# Fitting a minibinder to the methionine synthase MetE

This site poses a problem of mixed chemistry. Oily and aromatic side chains lie among charged and polar ones, so a binder has to cover nonpolar surface without stranding groups that would rather stay in water. The target is a bacterial protein containing a cobalamin-independent methionine synthase MetE C-terminal/archaeal domain.

Target sequence: MTAKFTPKGIATGIGSLPHLNPEEAVALVMESLPAFPFWPQLPKLSHLEGMTLQYAPGLPGLVEEGESCHMDTGDRGVGELDSFYGLVLGGAIDSFALKGDRAKGFAPFLEALNDAQKGSVKFIKGHVTGPVTLASALKDSRGREIVNDESFREAVSAQLAMNARWQIRKLRVFGAPVIIFLDEPVMEVFGSAYSTLDSETVLALWNPVLDAIREEEGISGIHCCGNTDWALLFEAGTDIVNFDAYNFMDKMTLYAAEAARFMEGGGALAWGIVPTSAEIKGESLDTLSERLEAGLAAFEAAGVDPALLRRQCLLTPSCGMGSLTVEETEMVFARLRELSDKYMRLWENL

The starting minibinder, 89 residues long: RRRRRTADELRQRFSDFFMMMIQYRYGYDGPLDDDDLEALGDRLLDDLEDFLRRHRDDLDDDDYDDFEDMLEAAREQFNDLRDRARRRR

Structure prediction before any mutation:
Amino acid sequence: MTAKFTPKGIATGIGSLPHLNPEEAVALVMESLPAFPFWPQLPKLSHLEGMTLQYAPGLPGLVEEGESCHMDTGDRGVGELDSFYGLVLGGAIDSFALKGDRAKGFAPFLEALNDAQKGSVKFIKGHVTGPVTLASALKDSRGREIVNDESFREAVSAQLAMNARWQIRKLRVFGAPVIIFLDEPVMEVFGSAYSTLDSETVLALWNPVLDAIREEEGISGIHCCGNTDWALLFEAGTDIVNFDAYNFMDKMTLYAAEAARFMEGGGALAWGIVPTSAEIKGESLDTLSERLEAGLAAFEAAGVDPALLRRQCLLTPSCGMGSLTVEETEMVFARLRELSDKYMRLWENL
Amino acid sequence: RRRRRTADELRQRFSDFFMMMIQYRYGYDGPLDDDDLEALGDRLLDDLEDFLRRHRDDLDDDDYDDFEDMLEAAREQFNDLRDRARRRR
């Protein structure tokens, strides 16, 4: 299903939670976000839940050692490219499944979806480490980032595309549209002196994953918690752009013209309006409503259609919550639910 | 050639530092203990500074100034991350 995504203030999360118990994490998600739940990554439970190792199995040349890994891009990795692409081109989607020991929140999430009241879940969210971030985090045997190796970075993107297909097929059986986010925190350094990333490489890495999501009739999103060149994300062909609205609203409003065209084409903005930091302790429904209203007003003053802006708005935490305490996470979810309930009612008839 | 290799090594070392900070800051992976974060961040930044000083003659003045500015910004970002981590406790 393409593009009839009109979230009107519905809320979802990013992906990571700080829990040591997967059933507890999933229960909190289902309780807090019953209409748009997501499966939780649990990085405090296991290093295998981290953004690199969670998605690394099956990559050509992969060498895992302790709590790290690299890709052998020499003879071994080159030799494994043929069998890797044999699986990709052969459509062997199940070979790219999340490994149970690396995504311990996924199976309990499926159980919770199966137990949910019919019709109560409106959307279902999965996620991948985005290919730019994953290729930047992976290194070859010499310690060089895989993003600088064209053949092996393409394999990273292909693997994530196949995993995204797998997640959609697993999740769509529950009868709601499936959303997959590419989590791209590395895009914070795009265009800086710290990074050799260019727009051609970024788009080439995103395209296979975004195409796979579209071909499976899913809805795609790209998430970056830091500030970045938002015009590139709006250009990418994703359905949703997710930004940290708590910290970077003034930066995003500089892109109001690009955002307007994106939304006119059917795209949605996901506002990371609830902070995933100690600042959560000082925020209330009222203070977060004021921030959201100020952001809406700024986009409107820049010429974005008020109805479009609200109809194509979803709410999220500002970032993942894997580094928070469980108590802080519960605060974030409580504020997010309150905010979402308020604005879904206000925007119901848009 | 030597200048290009030195600049490439510095960019890689900065990239390693920012990847560590991104992974920790955003809750995806990286150091799970604030004491380990502080020790690792301090070591990476000190190693960067030492490498930059030892290889000063391998860089032209503009590149050296750029890398010094990057180091200053990296230390500021690390201090902010460390302060945020301490407040969570």
């Amino acid at each position: 299903m393409t593009a009839k995504f009109t979230p009107k203030g519905i809320a979802t999360g990013i992906g990571s939670l700080p829990h040591l118990n997967p059933e507890e994490a999933v229960a909190l998600v289902m309780e807090s976000l019953p209409a748009f739940p997501f499966w939780p990554q649990l990085p405090k439970l296991s290093h295998l839940e981290g953004m690199t190792l969670q998605y690394a199995p099956g990559l050509p040349g992969l060498v895992e050692e302790g709590e790290s890994c690299h890709m052998d891009t020499g003879d071994r990795g080159v030799g494994e490219l043929d069998s890797f692409y044999g699986l990709v081109l052969g459509g062997a989607i199940d070979s790219f499944a999340l490994k149970g020991d690396r995504a311990k929140g996924f199976a309990p999430f499926l159980e919770a979806l199966n137990d949910a009241q019919k019709g109560s879940v409106k959307f279902i969210k999965g996620h991948v480490t985005g290919p730019v971030t994953l290729a930047s985090a992976l290194k070859d045997s010499r310690g060089r980032e895989i993003v600088n190796d064209e053949s092996f970075r393409e394999a990273v993107s292909a693997q994530l595309a196949m995993n995204a297909r797998w997640q959609i097929r697993k999740l769509r059986v529950f009868g709601a549209p499936v959303i997959i986010f590419l989590d791209e925190p590395v895009m914070e350094v795009f265009g800086s002196a710290y990074s050799t990333l260019d727009s051609e490489t970024v788009l080439a890495l995103w395209n296979p994953v975004l195409d796979a999501i579209r071909e499976e009739e899913g809805i795609s999103g790209i998430h970056c918690c830091g500030n970045t060149d938002w015009a590139l994300l709006f250009e990418a062909g994703t359905d949703i752009v997710n930004f940290d609205a708590y910290n970077f609203m003034d930066k995003m409003t500089l892109y109001a013209a690009e955002a307007a065209r994106f939304m006119e084409g059917g795209g949605a903005l996901a506002w990371g309006i609830v902070p995933t930091s100690a600042e959560i302790k000082g925020e209330s429904l009222d203070t977060l409503s004021e921030r959201l209203e100020a952001g809406l007003a700024a986009f409107e003053a820049a010429g974005v259609d008020p109805a479009l802006l609200r109809r194509q708005c979803l709410l999220t935490p500002s970032c993942g919550m894997g580094s928070l305490t469980v108590e802080e996470t519960e605060m974030v979810f409580a504020r997010l639910r309150e905010l979402s309930d308020k604005y879904m009612r206000l925007w119901e008839n848009l | 050639r030597r200048r290009r290799r030195t600049a490439d090594e510095l960019r890689q070392r900065f990239s390693d530092f920012f990847m560590m900070m991104i992974q920790y800051r955003y809750g995806y992976d990286g150091p799970l203990d604030d004491d380990d974060l502080e020790a690792l961040g301090d070591r990476l930044l000190d190693d960067l500074e030492d490498f930059l000083r030892r290889h000063r003659d391998d860089l032209d003045d503009d590149d050296y100034d750029d890398f010094e500015d990057m180091l200053e910004a990296a230390r500021e970002q690390f201090n902010d991350l460390r302060d945020r981590a301490r407040r969570r406790r």

Every structure and binding outcome here is a computed prediction, not a laboratory measurement. Each design is built on and compared with the reference, the best binder so far.

## 1. I22V and Y28I

Is the I22V/Y28I variant predicted to bind more strongly or weakly than the start?

Result: Neither. It is about on par, so the start remains the reference.

In binder helix 1, the smaller Val22 keeps target Pro185 but loses Val186. In the following loop, Ile28 gives up target Pro185 but still lies against Met51, preserving a backbone hydrogen bond that needs no particular side chain.

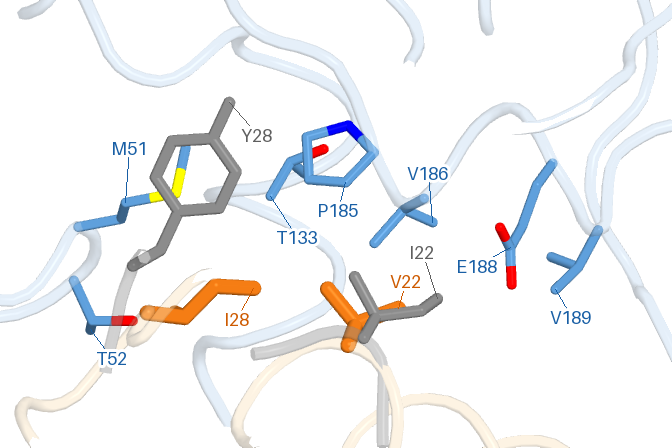
I22V and Y28I, with old side chains gray, new ones orange, and target residues, including Met51, Pro185 and Val186, blue. Dashes in these pictures mark polar contacts in a single prediction; the text goes by what most predictions agree on, which may be fewer bonds.

## 2. Y28F and A73M

With Y28F and A73M, would you expect a stronger or weaker binder?

Result: Neither; predicted binding is comparable, and the reference stands.

Phe28 stays against target Met51 but loses the backbone hydrogen bond and Pro185. Gains may compensate: Met73 in helix 3 reaches target Tyr194, and binder Asp29 hydrogen-bonds to target Thr52.

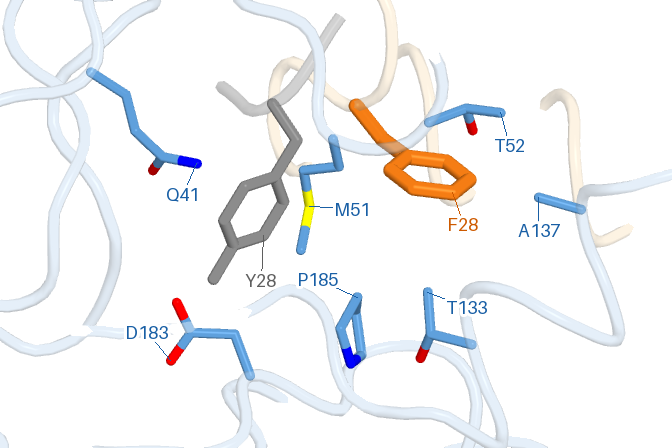
Y28F near target Met51, Thr52 and Pro185.

## 3. I22F

Which way does I22F shift predicted affinity?

Result: Upward. This design becomes the reference.

Phe22 retains target Pro185 and Val186 and also rests against Glu188, suggesting that the ring covers this patch more fully than isoleucine. Its neighbours adjust: binder Met19 trades target Val186 for Met51, while binder Tyr26 gains target His223 and a hydrogen bond to the Cys225 backbone.

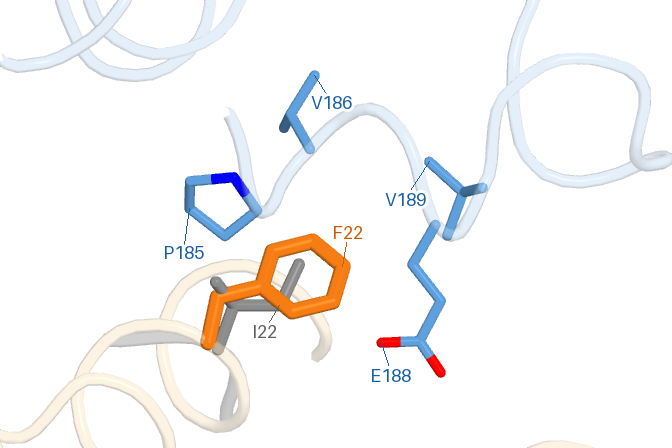
I22F beside target Pro185, Val186 and Glu188.

## 4. Y28W

How would you describe the impact of Y28W on modelled binding?

Result: Negative, most likely. The reference keeps Tyr28.

In the current reference, this loop tyrosine touches target Ser16, Gln41 and Met51 and hydrogen-bonds to Asp183. Tryptophan contacts only Met51 and Pro185. In these surroundings, the larger ring apparently cannot make up for the lost polar contact.

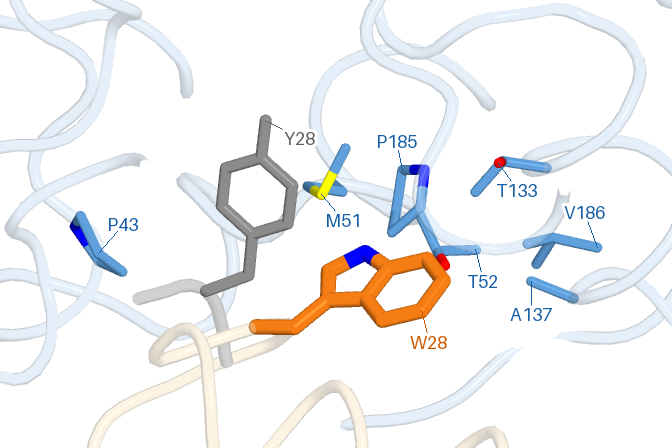
Y28W near target Met51 and Pro185.

## 5. F18A and A73G

Before ordering F18A with A73G, should you expect better or worse binding?

Result: Far worse, by prediction. Both changes are dropped.

Phe18 in helix 1 lies against target Val189 and Tyr194, whereas alanine holds neither. Position 73 only grazed Tyr194 before losing contact, so the missing ring is the likelier cause, although glycine could also loosen helix 3.

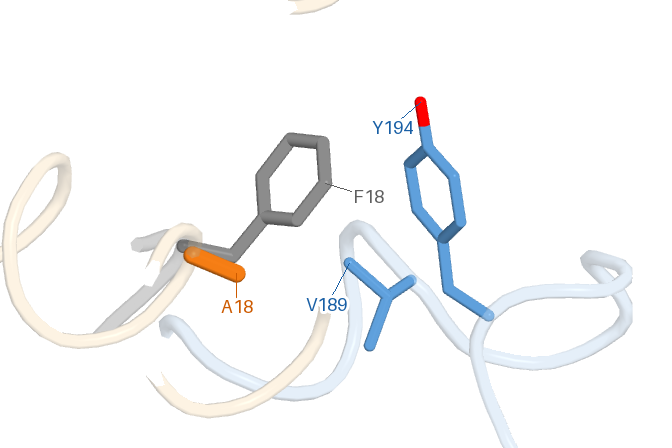
F18A beside target Val189 and Tyr194.

## 6. F18V and Y24K

Is the F18V/Y24K variant stronger or weaker than the reference?

Result: Much weaker in the prediction, so the reference holds.

Phe18 covered target Val189 and Tyr194, and the backbone of Tyr24, also in helix 1, hydrogen-bonded to target Ser323. The variant cannot be placed reliably on the target, so there are no new contacts to explain the drop.

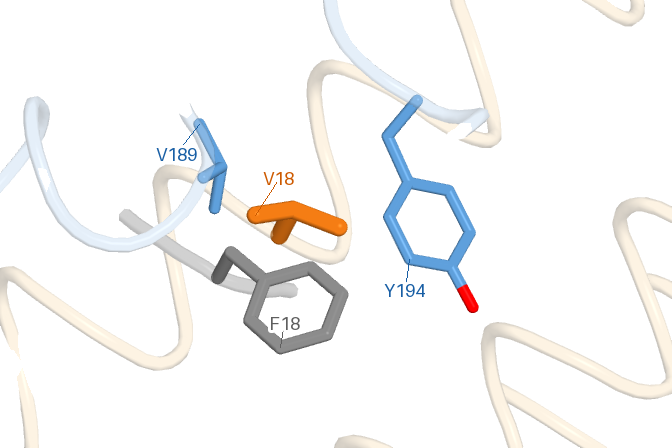
F18V with target Val189 and Tyr194.

## 7. F14K and R87H

If F14K and R87H were made, would you call the binder stronger or weaker?

Result: Far weaker, as computed. Neither change is kept.

The pair removes a helix 1 ring that sat against target Tyr194 and a helix 3 salt bridge to target Glu279. Either loss could matter, and the new complex is too uncertain to interpret.

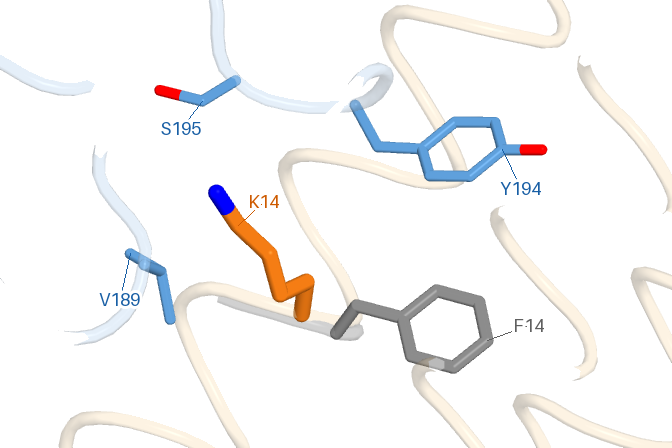
F14K near target Val189, Tyr194 and Ser195.

## 8. F18I and F22Y

In which direction do F18I and F22Y move expected affinity?

Result: Sharply downward. The reference is unchanged.

Again, no trustworthy bound arrangement emerges. Branched isoleucine may substitute poorly for a flat ring against target Val189 and Tyr194, or the added hydroxyl may sit badly by Pro185 and Val186.

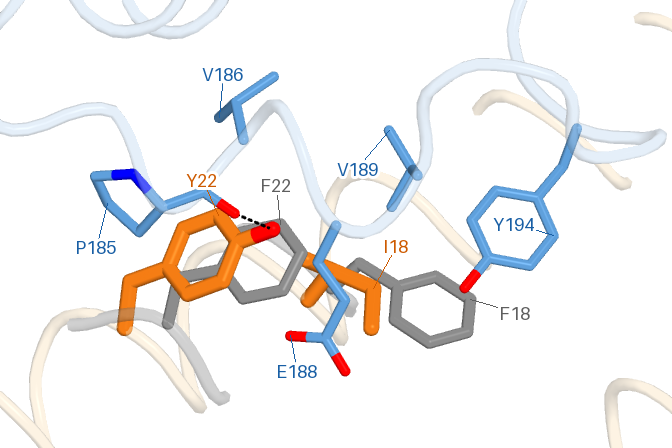
F18I and F22Y with target Pro185, Val186, Val189 and Tyr194.

## 9. Y26M and Y28W

What impact do Y26M and Y28W have on predicted binding?

Result: Positive, most likely. Both enter the reference.

Late in helix 1, Met26 keeps tyrosine's contacts with target Ser16, Pro185, His223 and Cys319, while exchanging Cys225 for Asp183. Trp28 now hydrogen-bonds to target Gln41 and nestles among Met51, Thr129, Asp183 and Pro185.

Y28W alone was unfavourable, so context matters: flexible methionine may leave room for the bulky indole. Y26M alone is untested.

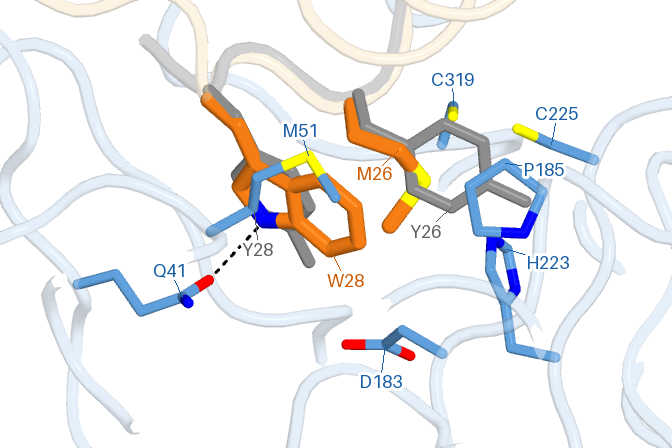
Y26M and Y28W among target Gln41, Met51, Asp183, Pro185 and His223.

## 10. F18Y and F22E

Suppose you could order F18Y with F22E. Would it bind better or worse?

Result: Much worse, according to the prediction. The reference stays.

Tyr18 touches target Val189 but loses Tyr194. Glu22 retains target Pro185 but loses Val186 and Glu188. A carboxylate plausibly suits this oily patch and its acidic neighbour poorly, though the pair does not isolate that effect.

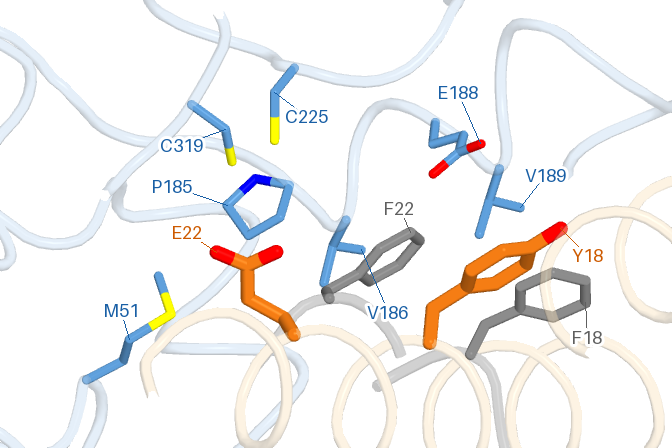
F18Y and F22E near target Pro185, Val186, Glu188 and Val189.

## 11. F18Y and P31R

Is the F18Y/P31R variant a stronger or weaker binder than the reference?

Result: Stronger, as modelled. It becomes the new reference.

Here Tyr18 keeps both target Val189 and Tyr194, which casts suspicion on Glu22 in the previous design. In the loop, Pro31 touched target His47, while Arg31 forms a salt bridge with target Glu67. Binder Gln77 also gains a hydrogen bond to target Glu188. Neither change can take sole credit.

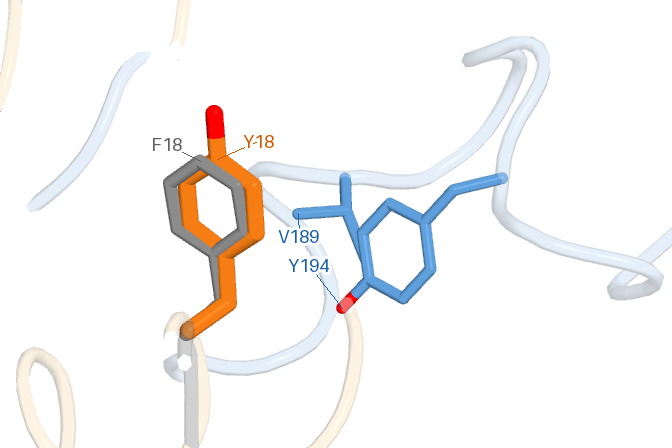
F18Y beside target Val189 and Tyr194.

## 12. M70E and R84K

Would M70E and R84K make a stronger or weaker binder?

Result: Neither; computed binding is comparable, and the reference is retained.

Both sit in helix 3. Glu70 keeps methionine's contact with target Tyr194 but loses Ala193. Lys84 forms a salt bridge with target Glu279, which arginine only brushed. Loss and gain may cancel.

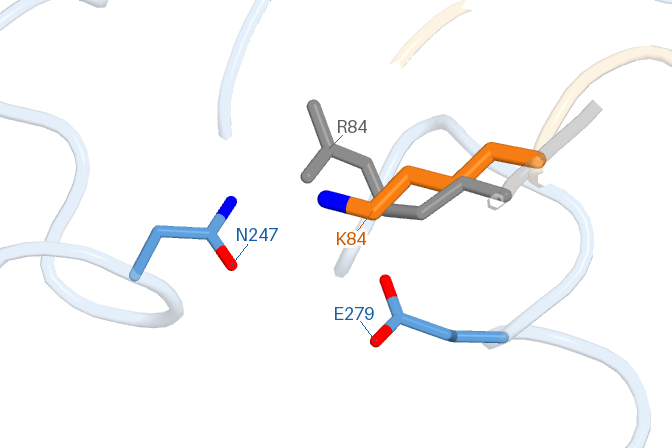
R84K near target Asn247 and Glu279.

## 13. M19F

Which way does M19F shift predicted affinity?

Result: Neither way; it is likely unchanged. Met19 stays.

In helix 1, phenylalanine keeps target Met51, Ser136 and Ala137 and adds Val186. Other contacts slip, including the hydrogen bond from binder Gln12 to target Glu145, perhaps offsetting the extra packing.

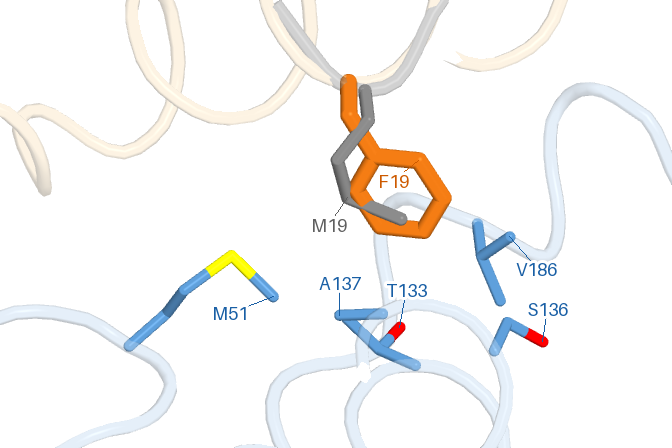
M19F among target Met51, Ser136, Ala137 and Val186.

## 14. Y18E

How does Y18E affect modelled binding?

Result: Negatively, most likely. The reference keeps Tyr18.

Glutamate still reaches target Val189 and Tyr194, but a charged group probably complements them less well than a broad ring. Hydrogen bonds from binder Gln12 to target Glu145 and binder Gln77 to target Glu188 also disappear.

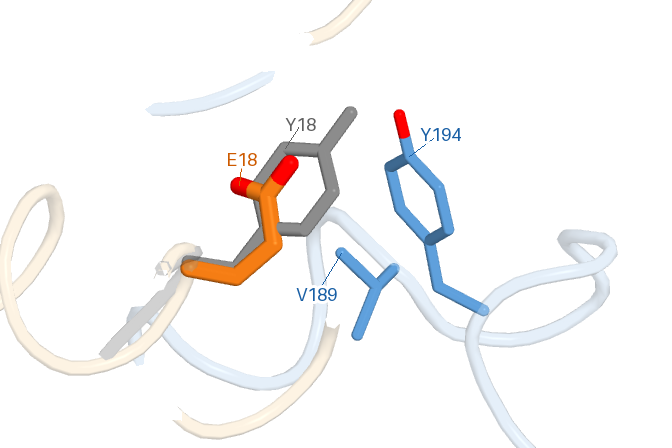
Y18E beside target Val189 and Tyr194.

## 15. Y18R and L32E

If you ordered Y18R with L32E, should you expect better or worse binding?

Result: Worse; predicted binding drops, and neither change is kept.

Arg18 touches and hydrogen-bonds to target Tyr194 but loses Val189. Loop position 32 makes no lasting target contact before or after, so the lost ring seems the likelier cause, although Glu32 could act indirectly.

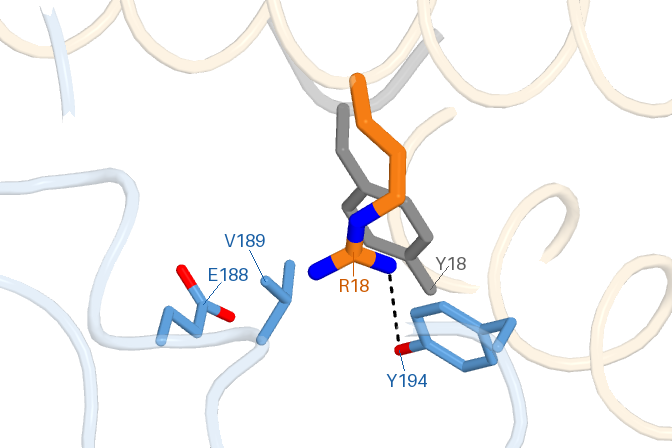
Y18R near target Glu188, Val189 and Tyr194.

## What this target wants

The best binder is design 11, which carries F18Y, I22F, Y26M, Y28W and P31R. It is predicted to bind far better than the start, with a confidently modelled interface.

Final sequence: RRRRRTADELRQRFSDFYMMMFQYRMGWDGRLDDDDLEALGDRLLDDLEDFLRRHRDDLDDDDYDDFEDMLEAAREQFNDLRDRARRRR

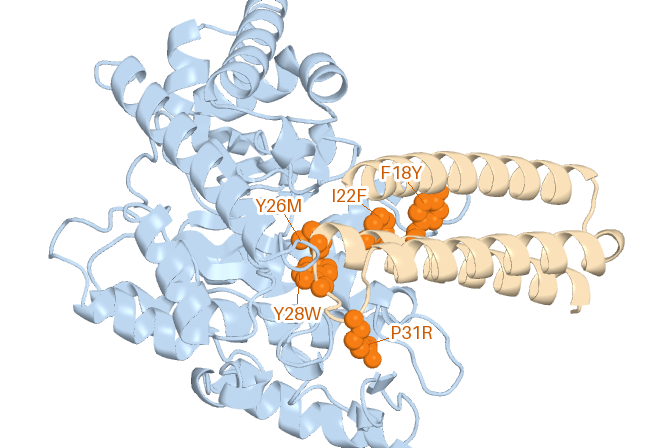
The final complex, with the target pale blue, the binder pale orange and the changed side chains as orange spheres.

The predictions favour an aromatic face on binder helix 1: Phe14 against target Tyr194, tyrosine or phenylalanine at 18 against target Val189 and Tyr194, and Phe22 over target Pro185 and Val186. Position 19 accepts methionine or phenylalanine.

Where the helix turns into the loop, they favour flexible Met26 together with bulky Trp28, both meeting target Asp183 and Pro185. Complementary charges surround this core in the final model: binder Asp16 pairs with target Lys139, and binder Arg25, Arg31, Arg87 and Arg88 with target glutamates.

The predictions argue against Trp28 while Tyr26 remains, and against glutamate at 18. Other nonaromatic residues at 18, lysine at 14, and glutamate or tyrosine at 22 also look worth avoiding, though that evidence comes only from paired changes.